Antibody substitutions against a DUF6894 domain

A phenylalanine sits on a strand of the target, a DUF6894 domain-containing protein from Alphaproteobacteria, between a glutamate-rich helix and a loop of aspartates and threonines. The binder facing this site is an antibody Fv.

Target sequence: MPLFYFDFTQNDVVNDDTTGQELADLATAKREAVKALAEIAAEEIPRDGKLFLSVTVCDHRRDICFTAKLTFEPS

Starting design: VH: QVQLVQSGAEVKKPGSSVKVSCKASGGSFIKYIYSWVRQAPGQGLEYLGWILALFGTSKYNEKFKGRVTITADKSTSTAYMELSSLRSEDTAVYYCARERPEFVPGKDDNYWGQGTMVTVSS VL: DVVMTQSPLSLPVTLGQPASISCRSSQSLLDSKGYNELYWFQQRPGQSPRRLIYKGSNRASGVPDRFSGSGSGTDFTLKISRVEAEDVGVYYCMQQLEGRFTFGQGTKLEIK

Here is the predicted structure of the unmutated complex.
């Protein structure tokens, strides 16, 4: 199964994936990245502040294949 | 607070299988790695494998050559380890452990279950 | 596979004195981002293991500052600056390169 890397950013903090995950294909990797973003957001949305999340999916060569972002800004 | 509670001690005959459970409470289940480690009496720690429920991915120690199966049940927040074709040298305490993968935001945490004694004897 | 070798395997220490445990790997533990995938665990008598050091030199939450990890590549050291009675137990290094986990043999620390 092909290898993908997932790099997450939460506000100013970047979390790099150095291990990777074997997933069936890029379409699967994109779906799992979006799902992970939503699930992390559900745990991390602050009561009275802002939240910025992003996920970047890279292939086995570390080339960027997909990026998704989520911003929470209460008004 | 996070707590990992494992199923109780088991006595098994050679050639049979054992399935040990590890129930997580006090936090999210799916974004963590659940690892299984064993320790034979008077011996060191030996890794069996791990599962990351978030992506449904797992990796096993090749020493066990398909005798070990690690699964996760998201609905009950429980990880399982099944070891088949048991031998007397499989007698050990089996631990589950939880750790955050490096790409998941959060503080670096590591929690261990209380251990499950599995005795294989005729 | 990566072989992890600890020395010494038995370490008697006088209370209040320093202790040092070596761990060597058969290949470099530097990952593609430059992090050392080397971890240290403590197992007190009758207890489950707990993580002391992650990625070579970072203390895990709740670990006293008398514990420190150092080294890079293939050669790593766990140091205890002043051994206390509660430090009795077995210490393991573990490598985690590419999601493949291997423990060292363990080092038993005892008070003389």

Binder residues carry H: for the heavy chain or L: for the light, target residues have no prefix, and numbering is sequential along each chain. Every structure and binding effect here is computed, not measured.

1. H:Thr57 hydrogen-bonds to Gln21, and H:Arg100 grazes Asn15. Is glycine in place of H:Thr57, with tyrosine in place of H:Arg100, bad news for binding? No, the prediction is neither good nor bad, and neither substitution is kept. The variant's pose is uncertain, but neither original side chain seems essential.

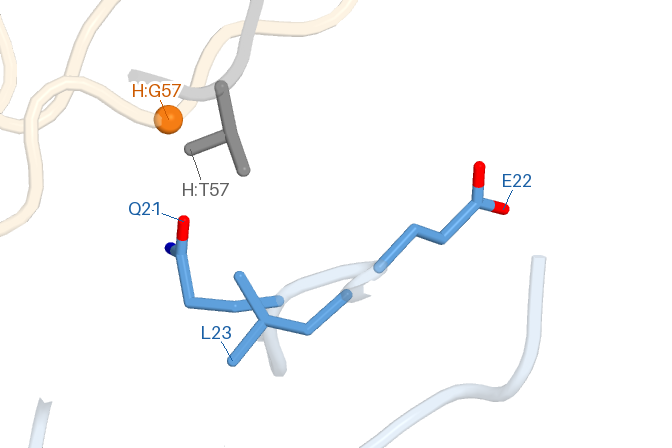
Glycine (orange) in place of H:Thr57 (gray), with target residues Gln21, Glu22 and Leu23 in blue. In every panel, a dashed line is a polar contact in that particular model; the text goes by what most predictions agree on, which may be fewer bonds.

2. H:Leu54 rests on the helix at Ala36, H:Thr57 bonds to Gln21, and H:Phe103 lies against Asp17. What are methionine in place of H:Leu54 and leucines in place of H:Thr57 and H:Phe103 likely to do? Likely diminish predicted binding. With no reliable pose, the cause stays open.

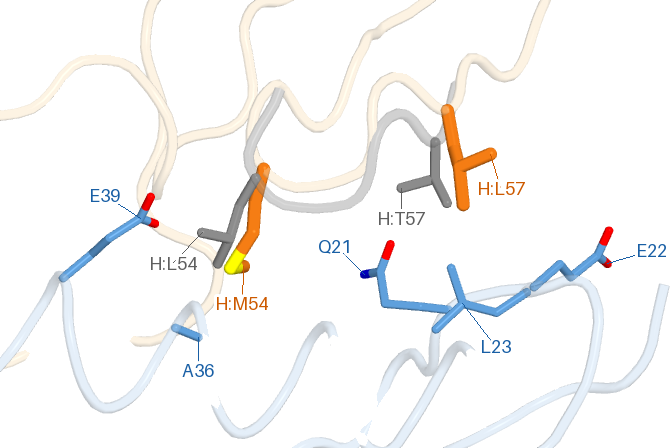
Methionine and leucine in place of H:Leu54 and H:Thr57, overlaid on the earlier pose near Gln21 and Ala36.

3. H:Pro101, in CDR-H3, makes no lasting target contact. Would the binder bind better or worse with tyrosine in its place? Far better, by prediction, and this becomes the best design so far. The tyrosine lies against Asp17 and hydrogen-bonds to it, while H:Lys59 gains a salt bridge to Glu22. A ring tipped with a hydroxyl probably suits this spot by offering both packing surface and a donor for the carboxylate.

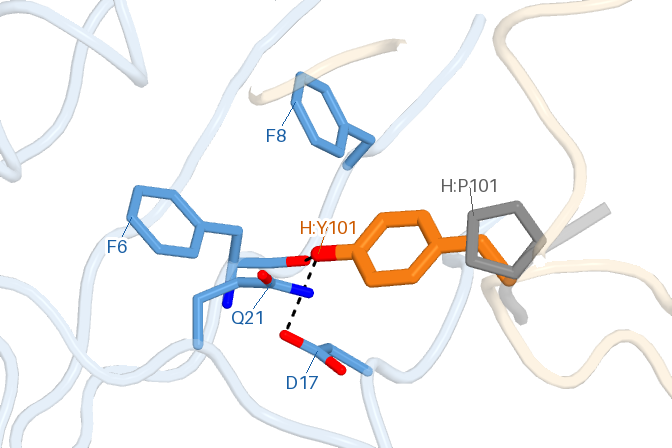
Tyrosine in place of H:Pro101, with Phe6, Phe8, Asp17 and Gln21.

4. H:Leu54 now nestles among Phe8, Ala36 and Ile40, and L:Glu98 touches Leu3. Do valine in place of H:Leu54 and glutamine in place of L:Glu98 make the binder stick better? No, they make predicted binding worse. Valine reaches only Ala36, and glutamine just brushes Thr19. Valine may be too short for this hydrophobic patch, though either substitution could be responsible.

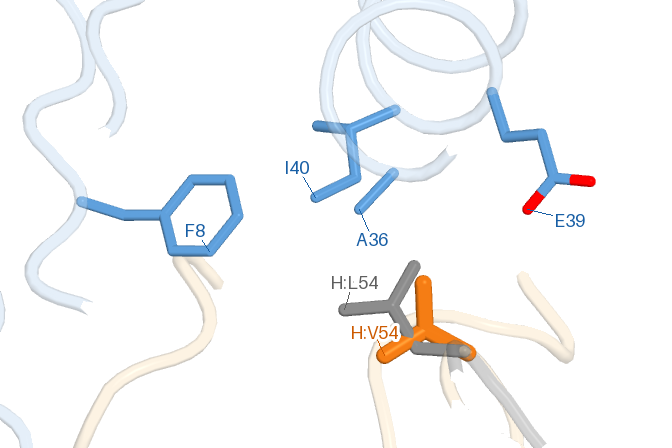
Valine in place of H:Leu54, with Phe8, Ala36 and Ile40.

5. H:Ser28 hydrogen-bonds to Glu43, as H:Tyr101 does to Asp17. Do asparagine in place of H:Ser28 and leucine in place of H:Tyr101 undermine the best design so far? Yes, severely, in the prediction. No dependable pose emerges, but leucine cannot supply the tyrosine's side-chain hydrogen bond, which plausibly contributes.

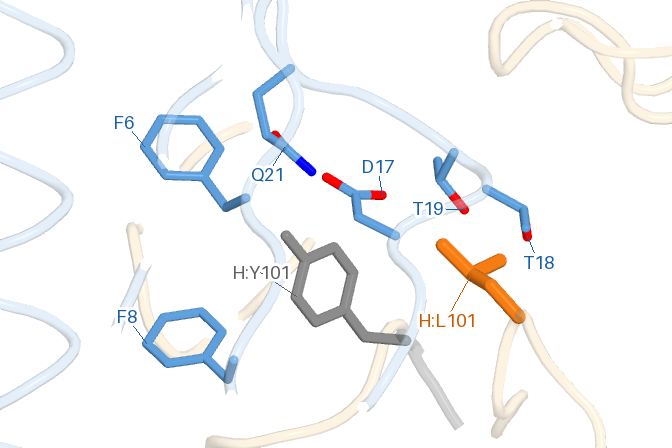
Leucine in place of H:Tyr101, overlaid on the earlier pose near Phe8 and Asp17.

6. H:Glu102 bonds to the backbone of Phe8 and touches Asn15 and Asp16, while L:Glu37 skims Thr18. Is alanine in place of H:Glu102, with leucine in place of L:Glu37, bad news? No, it's good news for predicted binding, and both are carried forward. Alanine touches Asp17 and bonds to Asn15 through its backbone, leucine settles on Thr18, and L:Asp31 gains a salt bridge to Arg62. Shedding negative charge beside an acidic loop probably helps, though the two effects cannot be separated.

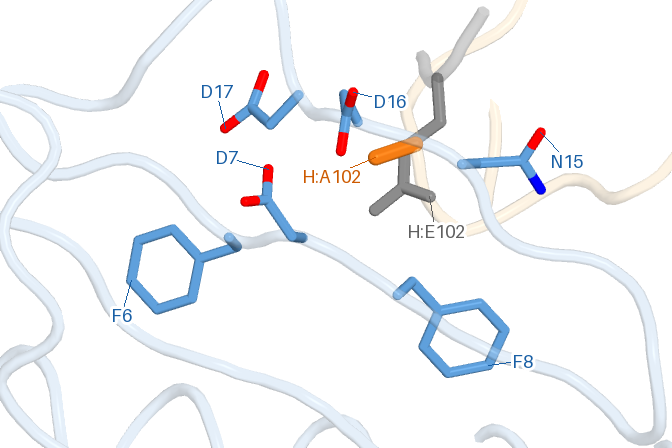
Alanine in place of H:Glu102, with Phe8, Asn15, Asp16 and Asp17.

7. H:Leu54 lies along the helix, H:Phe103 now contacts Phe6, Phe8, Ala36 and Ile40, and L:Leu37 meets Thr18. What are isoleucine in place of H:Leu54, arginine in place of H:Phe103 and phenylalanine in place of L:Leu37 likely to do? Likely diminish predicted binding sharply. The new contacts are uncertain, but a charge on a hydrophobic patch is one possible cause.

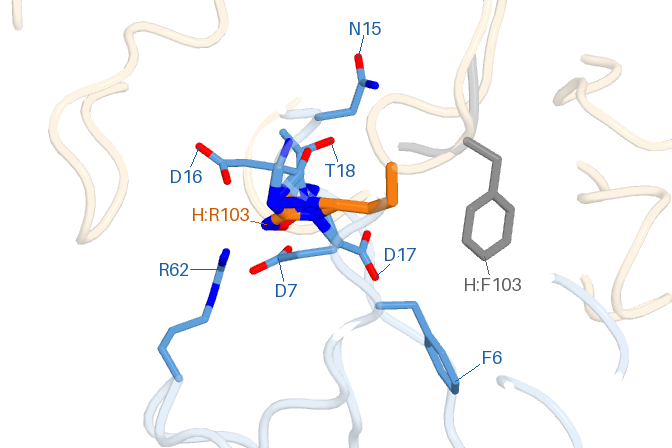
Arginine in place of H:Phe103, with Phe6, Asp7, Asp16 and Asp17.

8. H:Ser28 bonds to Glu43, H:Ile33 touches Thr19, and H:Phe103 occupies the hydrophobic patch. Would binding be better or worse with glycine in place of H:Ser28, leucine in place of H:Ile33 and proline in place of H:Phe103? Better, as modelled, and all three are kept. Glycine hardly reaches Glu43, leucine stays on Thr19, and proline lies across the strands at Phe8, Thr9, Gln10, Val13 and Asn15. H:Tyr101 and H:Phe55 also gain contact with Phe8. Proline may brace CDR-H3 against the strands, although this trial does not isolate it.

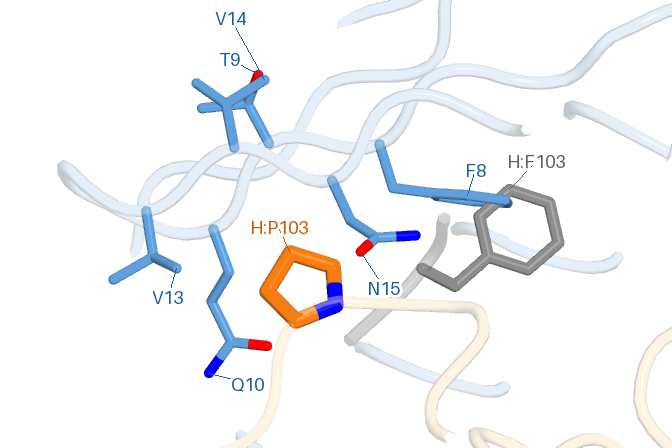
Proline in place of H:Phe103 near Phe8, Gln10 and Asn15, with the old binder overlaid on the new pose.

9. H:Phe55 sits among Phe6, Phe8, Gln21, Glu32 and Ala36, L:Leu37 touches Thr18, and L:Gln96 bonds to Thr18 and Thr19. Do histidine in place of H:Phe55, asparagine in place of L:Leu37 and tyrosine in place of L:Gln96 make the binder stick better? No, computed binding is far worse. There is no trustworthy pose, so lost hydrophobic packing and crowding at the threonines are only guesses.

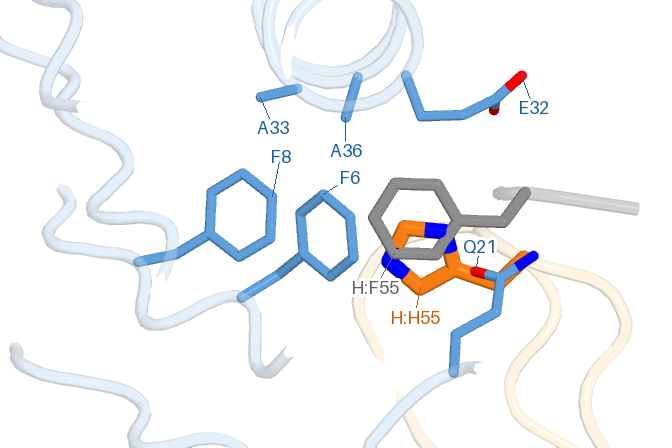
Histidine in place of H:Phe55, with Phe6, Phe8, Gln21 and Glu32.

10. H:Leu52, in CDR-H2, only brushes Gln21. Does proline in its place undermine the best design so far? Yes, predicted binding weakens. Proline brushes Gln21 too, but H:Phe55 loses Phe8 and H:Thr57 loses its hydrogen bond, suggesting that a constrained backbone shifts the loop.

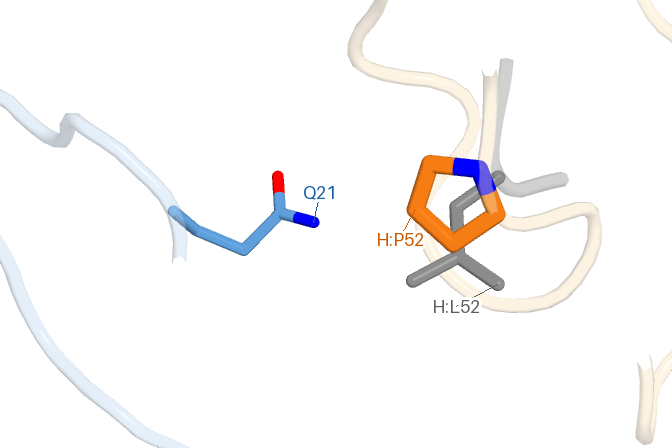
Proline in place of H:Leu52, with Gln21.

11. H:Tyr101 engages Phe8, Asn15 and Asp17, H:Pro103 covers the strands, and L:Lys55 grazes Thr18. Are arginine in place of H:Tyr101, methionine in place of H:Pro103 and leucine in place of L:Lys55 bad news? Yes, very bad news for modelled binding. Arginine forms a salt bridge with Asp17 and backbone bonds to Thr18 and Thr19, and leucine still grazes Thr18. Methionine leaves the strands for a backbone bond to Thr18. The new polar contacts apparently cannot repay the lost packing.

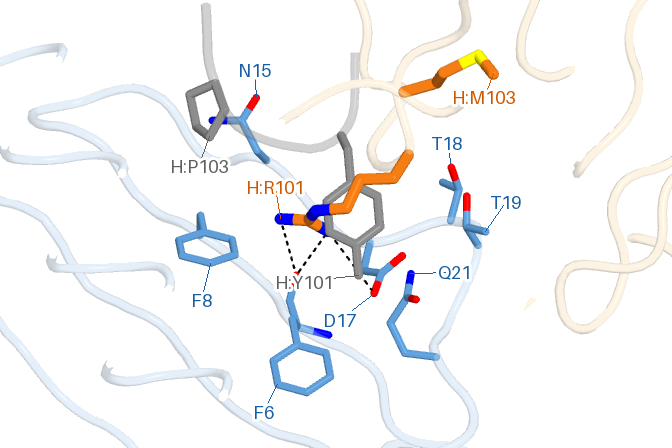
Arginine and methionine in place of H:Tyr101 and H:Pro103, with Phe8, Asp17, Thr18 and Thr19.

12. H:Arg100 skims Asn15, H:Tyr101 holds Phe8 and Asp17, and H:Pro103 spans the strands. What are glutamines in place of H:Arg100 and H:Tyr101, with leucine in place of H:Pro103, likely to do? Likely diminish computed binding greatly. H:Gln100 has no steady partner, H:Gln101 keeps only the backbone bond to Asn15, and leucine touches only Phe8. Flexible side chains seem to fit less snugly than the rings.

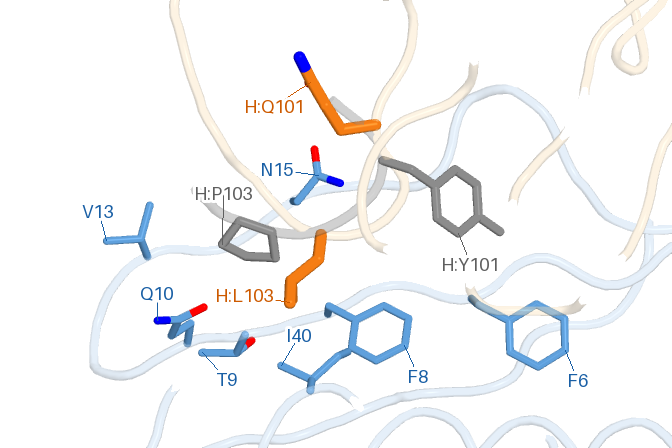
Glutamine and leucine in place of H:Tyr101 and H:Pro103, with Phe8, Gln10 and Asn15.

13. H:Gly28 scarcely meets Glu43, H:Ile30 rests on Glu39, Ile40 and Glu43, and H:Pro103 lies on the strands. Would binding be better or worse with tyrosine in place of H:Gly28, arginine in place of H:Ile30 and glycine in place of H:Pro103? Worse, by prediction. Tyrosine lies against Glu39 and Glu43, arginine pairs with Glu39 but nears the like-charged Lys35, and glycine offers just a backbone bond to Asn15. Lost packing on Ile40 and the strands may outweigh the gains.

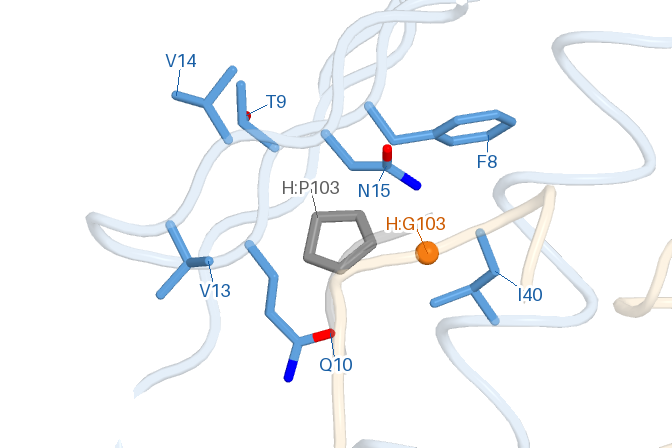
Glycine in place of H:Pro103, with Phe8, Gln10, Val13 and Asn15.

14. L:Glu98, in CDR-L3, leans on Leu3. Does histidine in its place make the binder stick better? No, predicted binding stays roughly where it was, and glutamate remains. Histidine lightly touches Leu3, Tyr5 and Thr19, so this position probably contributes little.

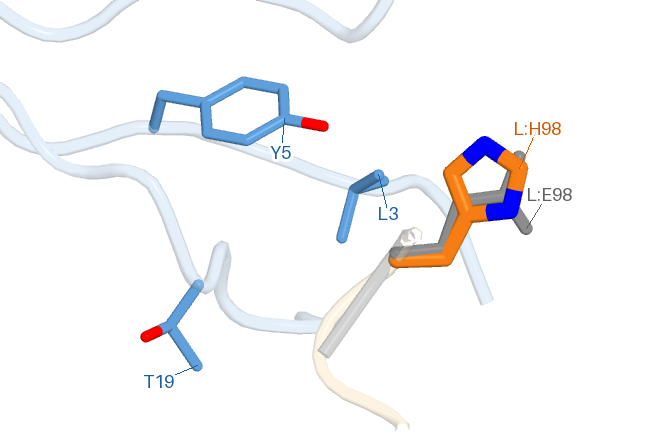
Histidine in place of L:Glu98, with Leu3, Tyr5 and Thr19.

15. H:Ala102 now presses against Phe8. Does serine in its place undermine the best design so far? Yes, modelled binding falls steeply. Serine hydrogen-bonds to Thr18 and the backbone of Asp16, while H:Ile30 and H:Lys31 lose Ile40 and H:Lys31 loses its bond to Gln10. The hydroxyl may draw CDR-H3 toward the polar loop and unseat the binder elsewhere.

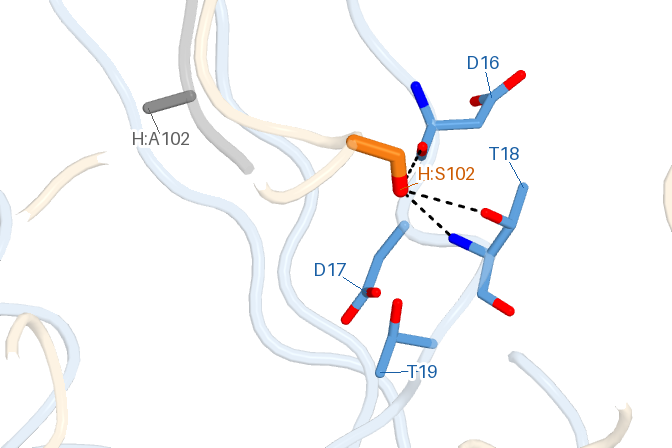
Serine in place of H:Ala102 near Asp16 and Thr18, with the old binder overlaid on the new pose.

16. H:Arg100 just reaches Asn15, while H:Tyr101 contacts Phe8, Asn15 and Asp17. Is glutamate in place of H:Arg100, with glutamine in place of H:Tyr101, bad news? Yes, binding is expected to be far worse. Glutamate finds no stable contact, and glutamine bonds to Asp17 and Thr18 but misses Phe8. Bonding to Asp17 seems insufficient without the ring, though added negative charge may also hurt.

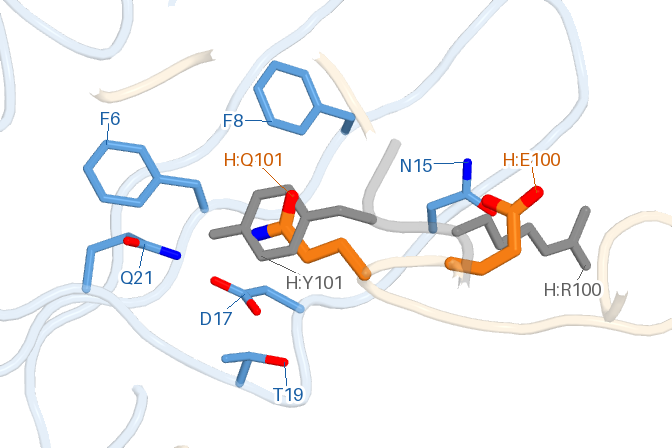
Glutamate and glutamine in place of H:Arg100 and H:Tyr101, with Phe8, Asn15 and Asp17.

17. H:Tyr101 and H:Pro103 share Phe8, reaching on to Asp17 and along the strands respectively. What are glutamine in place of H:Tyr101 and phenylalanine in place of H:Pro103 likely to do? Likely diminish predicted binding a great deal. Glutamine bonds only to Thr19, and phenylalanine meets Phe6, Phe8 and Ile40. An aromatic ring there apparently cannot make up for the contacts surrendered.

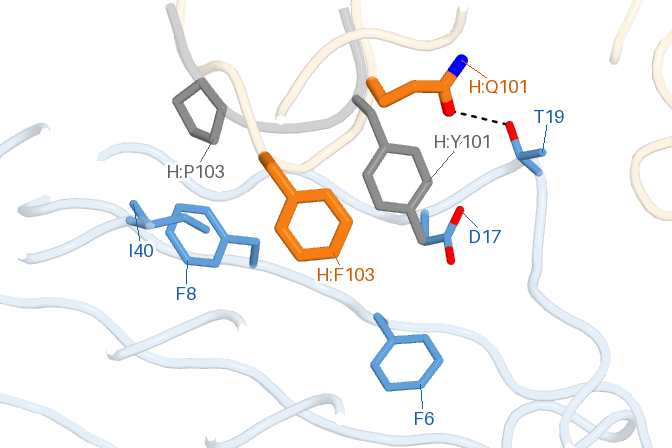
Glutamine and phenylalanine in place of H:Tyr101 and H:Pro103 near Phe8 and Thr19, with the old binder overlaid on the new pose.

18. H:Pro103 rests on the strands, and L:Tyr35 both touches and hydrogen-bonds to Asp16. Would binding be better or worse with phenylalanine in place of H:Pro103 and asparagine in place of L:Tyr35? Worse, as computed. Phenylalanine reaches Phe6, Phe8, Ala36, Ile40 and Val55, but H:Ile30 loses Ile40, and asparagine keeps only the hydrogen bond to Asp16. The larger ring may displace CDR-H1, though the light-chain change could also matter.

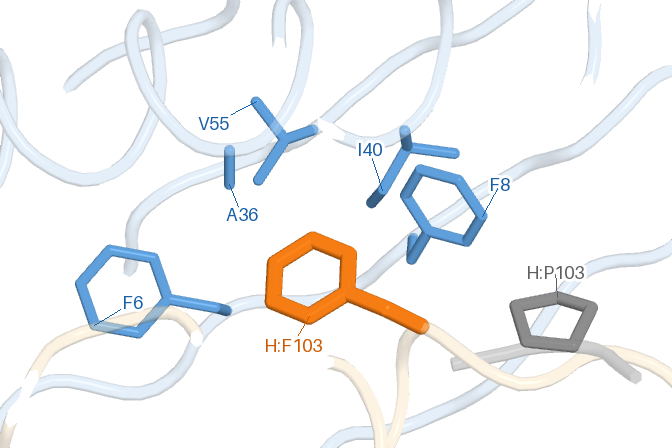
Phenylalanine in place of H:Pro103 near Phe6, Phe8 and Ile40, with the old binder overlaid on the new pose.

The best design overall comes from trial 8 and is predicted to bind far better than the start, with a confidently modelled interface. It carries H:Gly28, H:Leu33, H:Tyr101, H:Ala102, H:Pro103 and L:Leu37.

Final design: VH: QVQLVQSGAEVKKPGSSVKVSCKASGGGFIKYLYSWVRQAPGQGLEYLGWILALFGTSKYNEKFKGRVTITADKSTSTAYMELSSLRSEDTAVYYCARERYAPVPGKDDNYWGQGTMVTVSS VL: DVVMTQSPLSLPVTLGQPASISCRSSQSLLDSKGYNLLYWFQQRPGQSPRRLIYKGSNRASGVPDRFSGSGSGTDFTLKISRVEAEDVGVYYCMQQLEGRFTFGQGTKLEIK

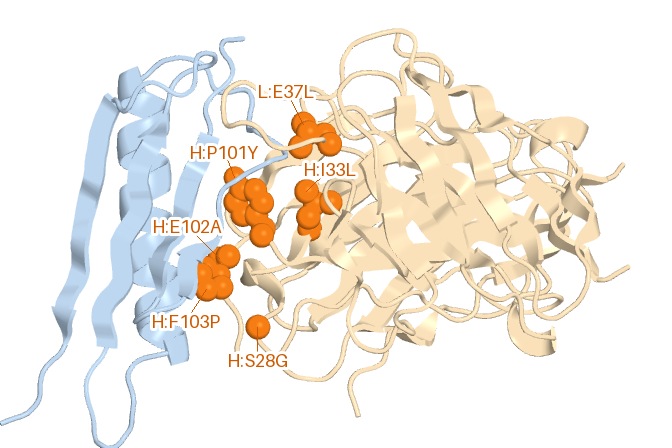
The final complex, with the target pale blue, the binder pale orange and side chains that differ from the start as orange spheres.

The predictions favor a binder that surrounds Phe8. In CDR-H3, that means an aromatic hydrogen-bond donor, H:Tyr101, spanning Phe8 and Asp17, followed by small, nonpolar H:Ala102. Single substitutions support both, whereas rigid H:Pro103 on the strands is supported only in combinations. Hydrophobic H:Ile30, H:Leu54 and H:Phe55 cover the helix and the adjoining patch.

Around this core, the favored design sets L:Leu37 and L:Gln96 against Thr18 and L:Tyr35 against Asp16, and meets acidic residues with positive ones such as H:Lys31, H:Lys59 and L:Lys33. The predictions discourage proline in place of H:Leu52, polar residues in place of H:Ala102 and, less certainly, extra acidic side chains in CDR-H3. They also repeatedly disfavor trading close packing for more hydrogen bonds or salt bridges.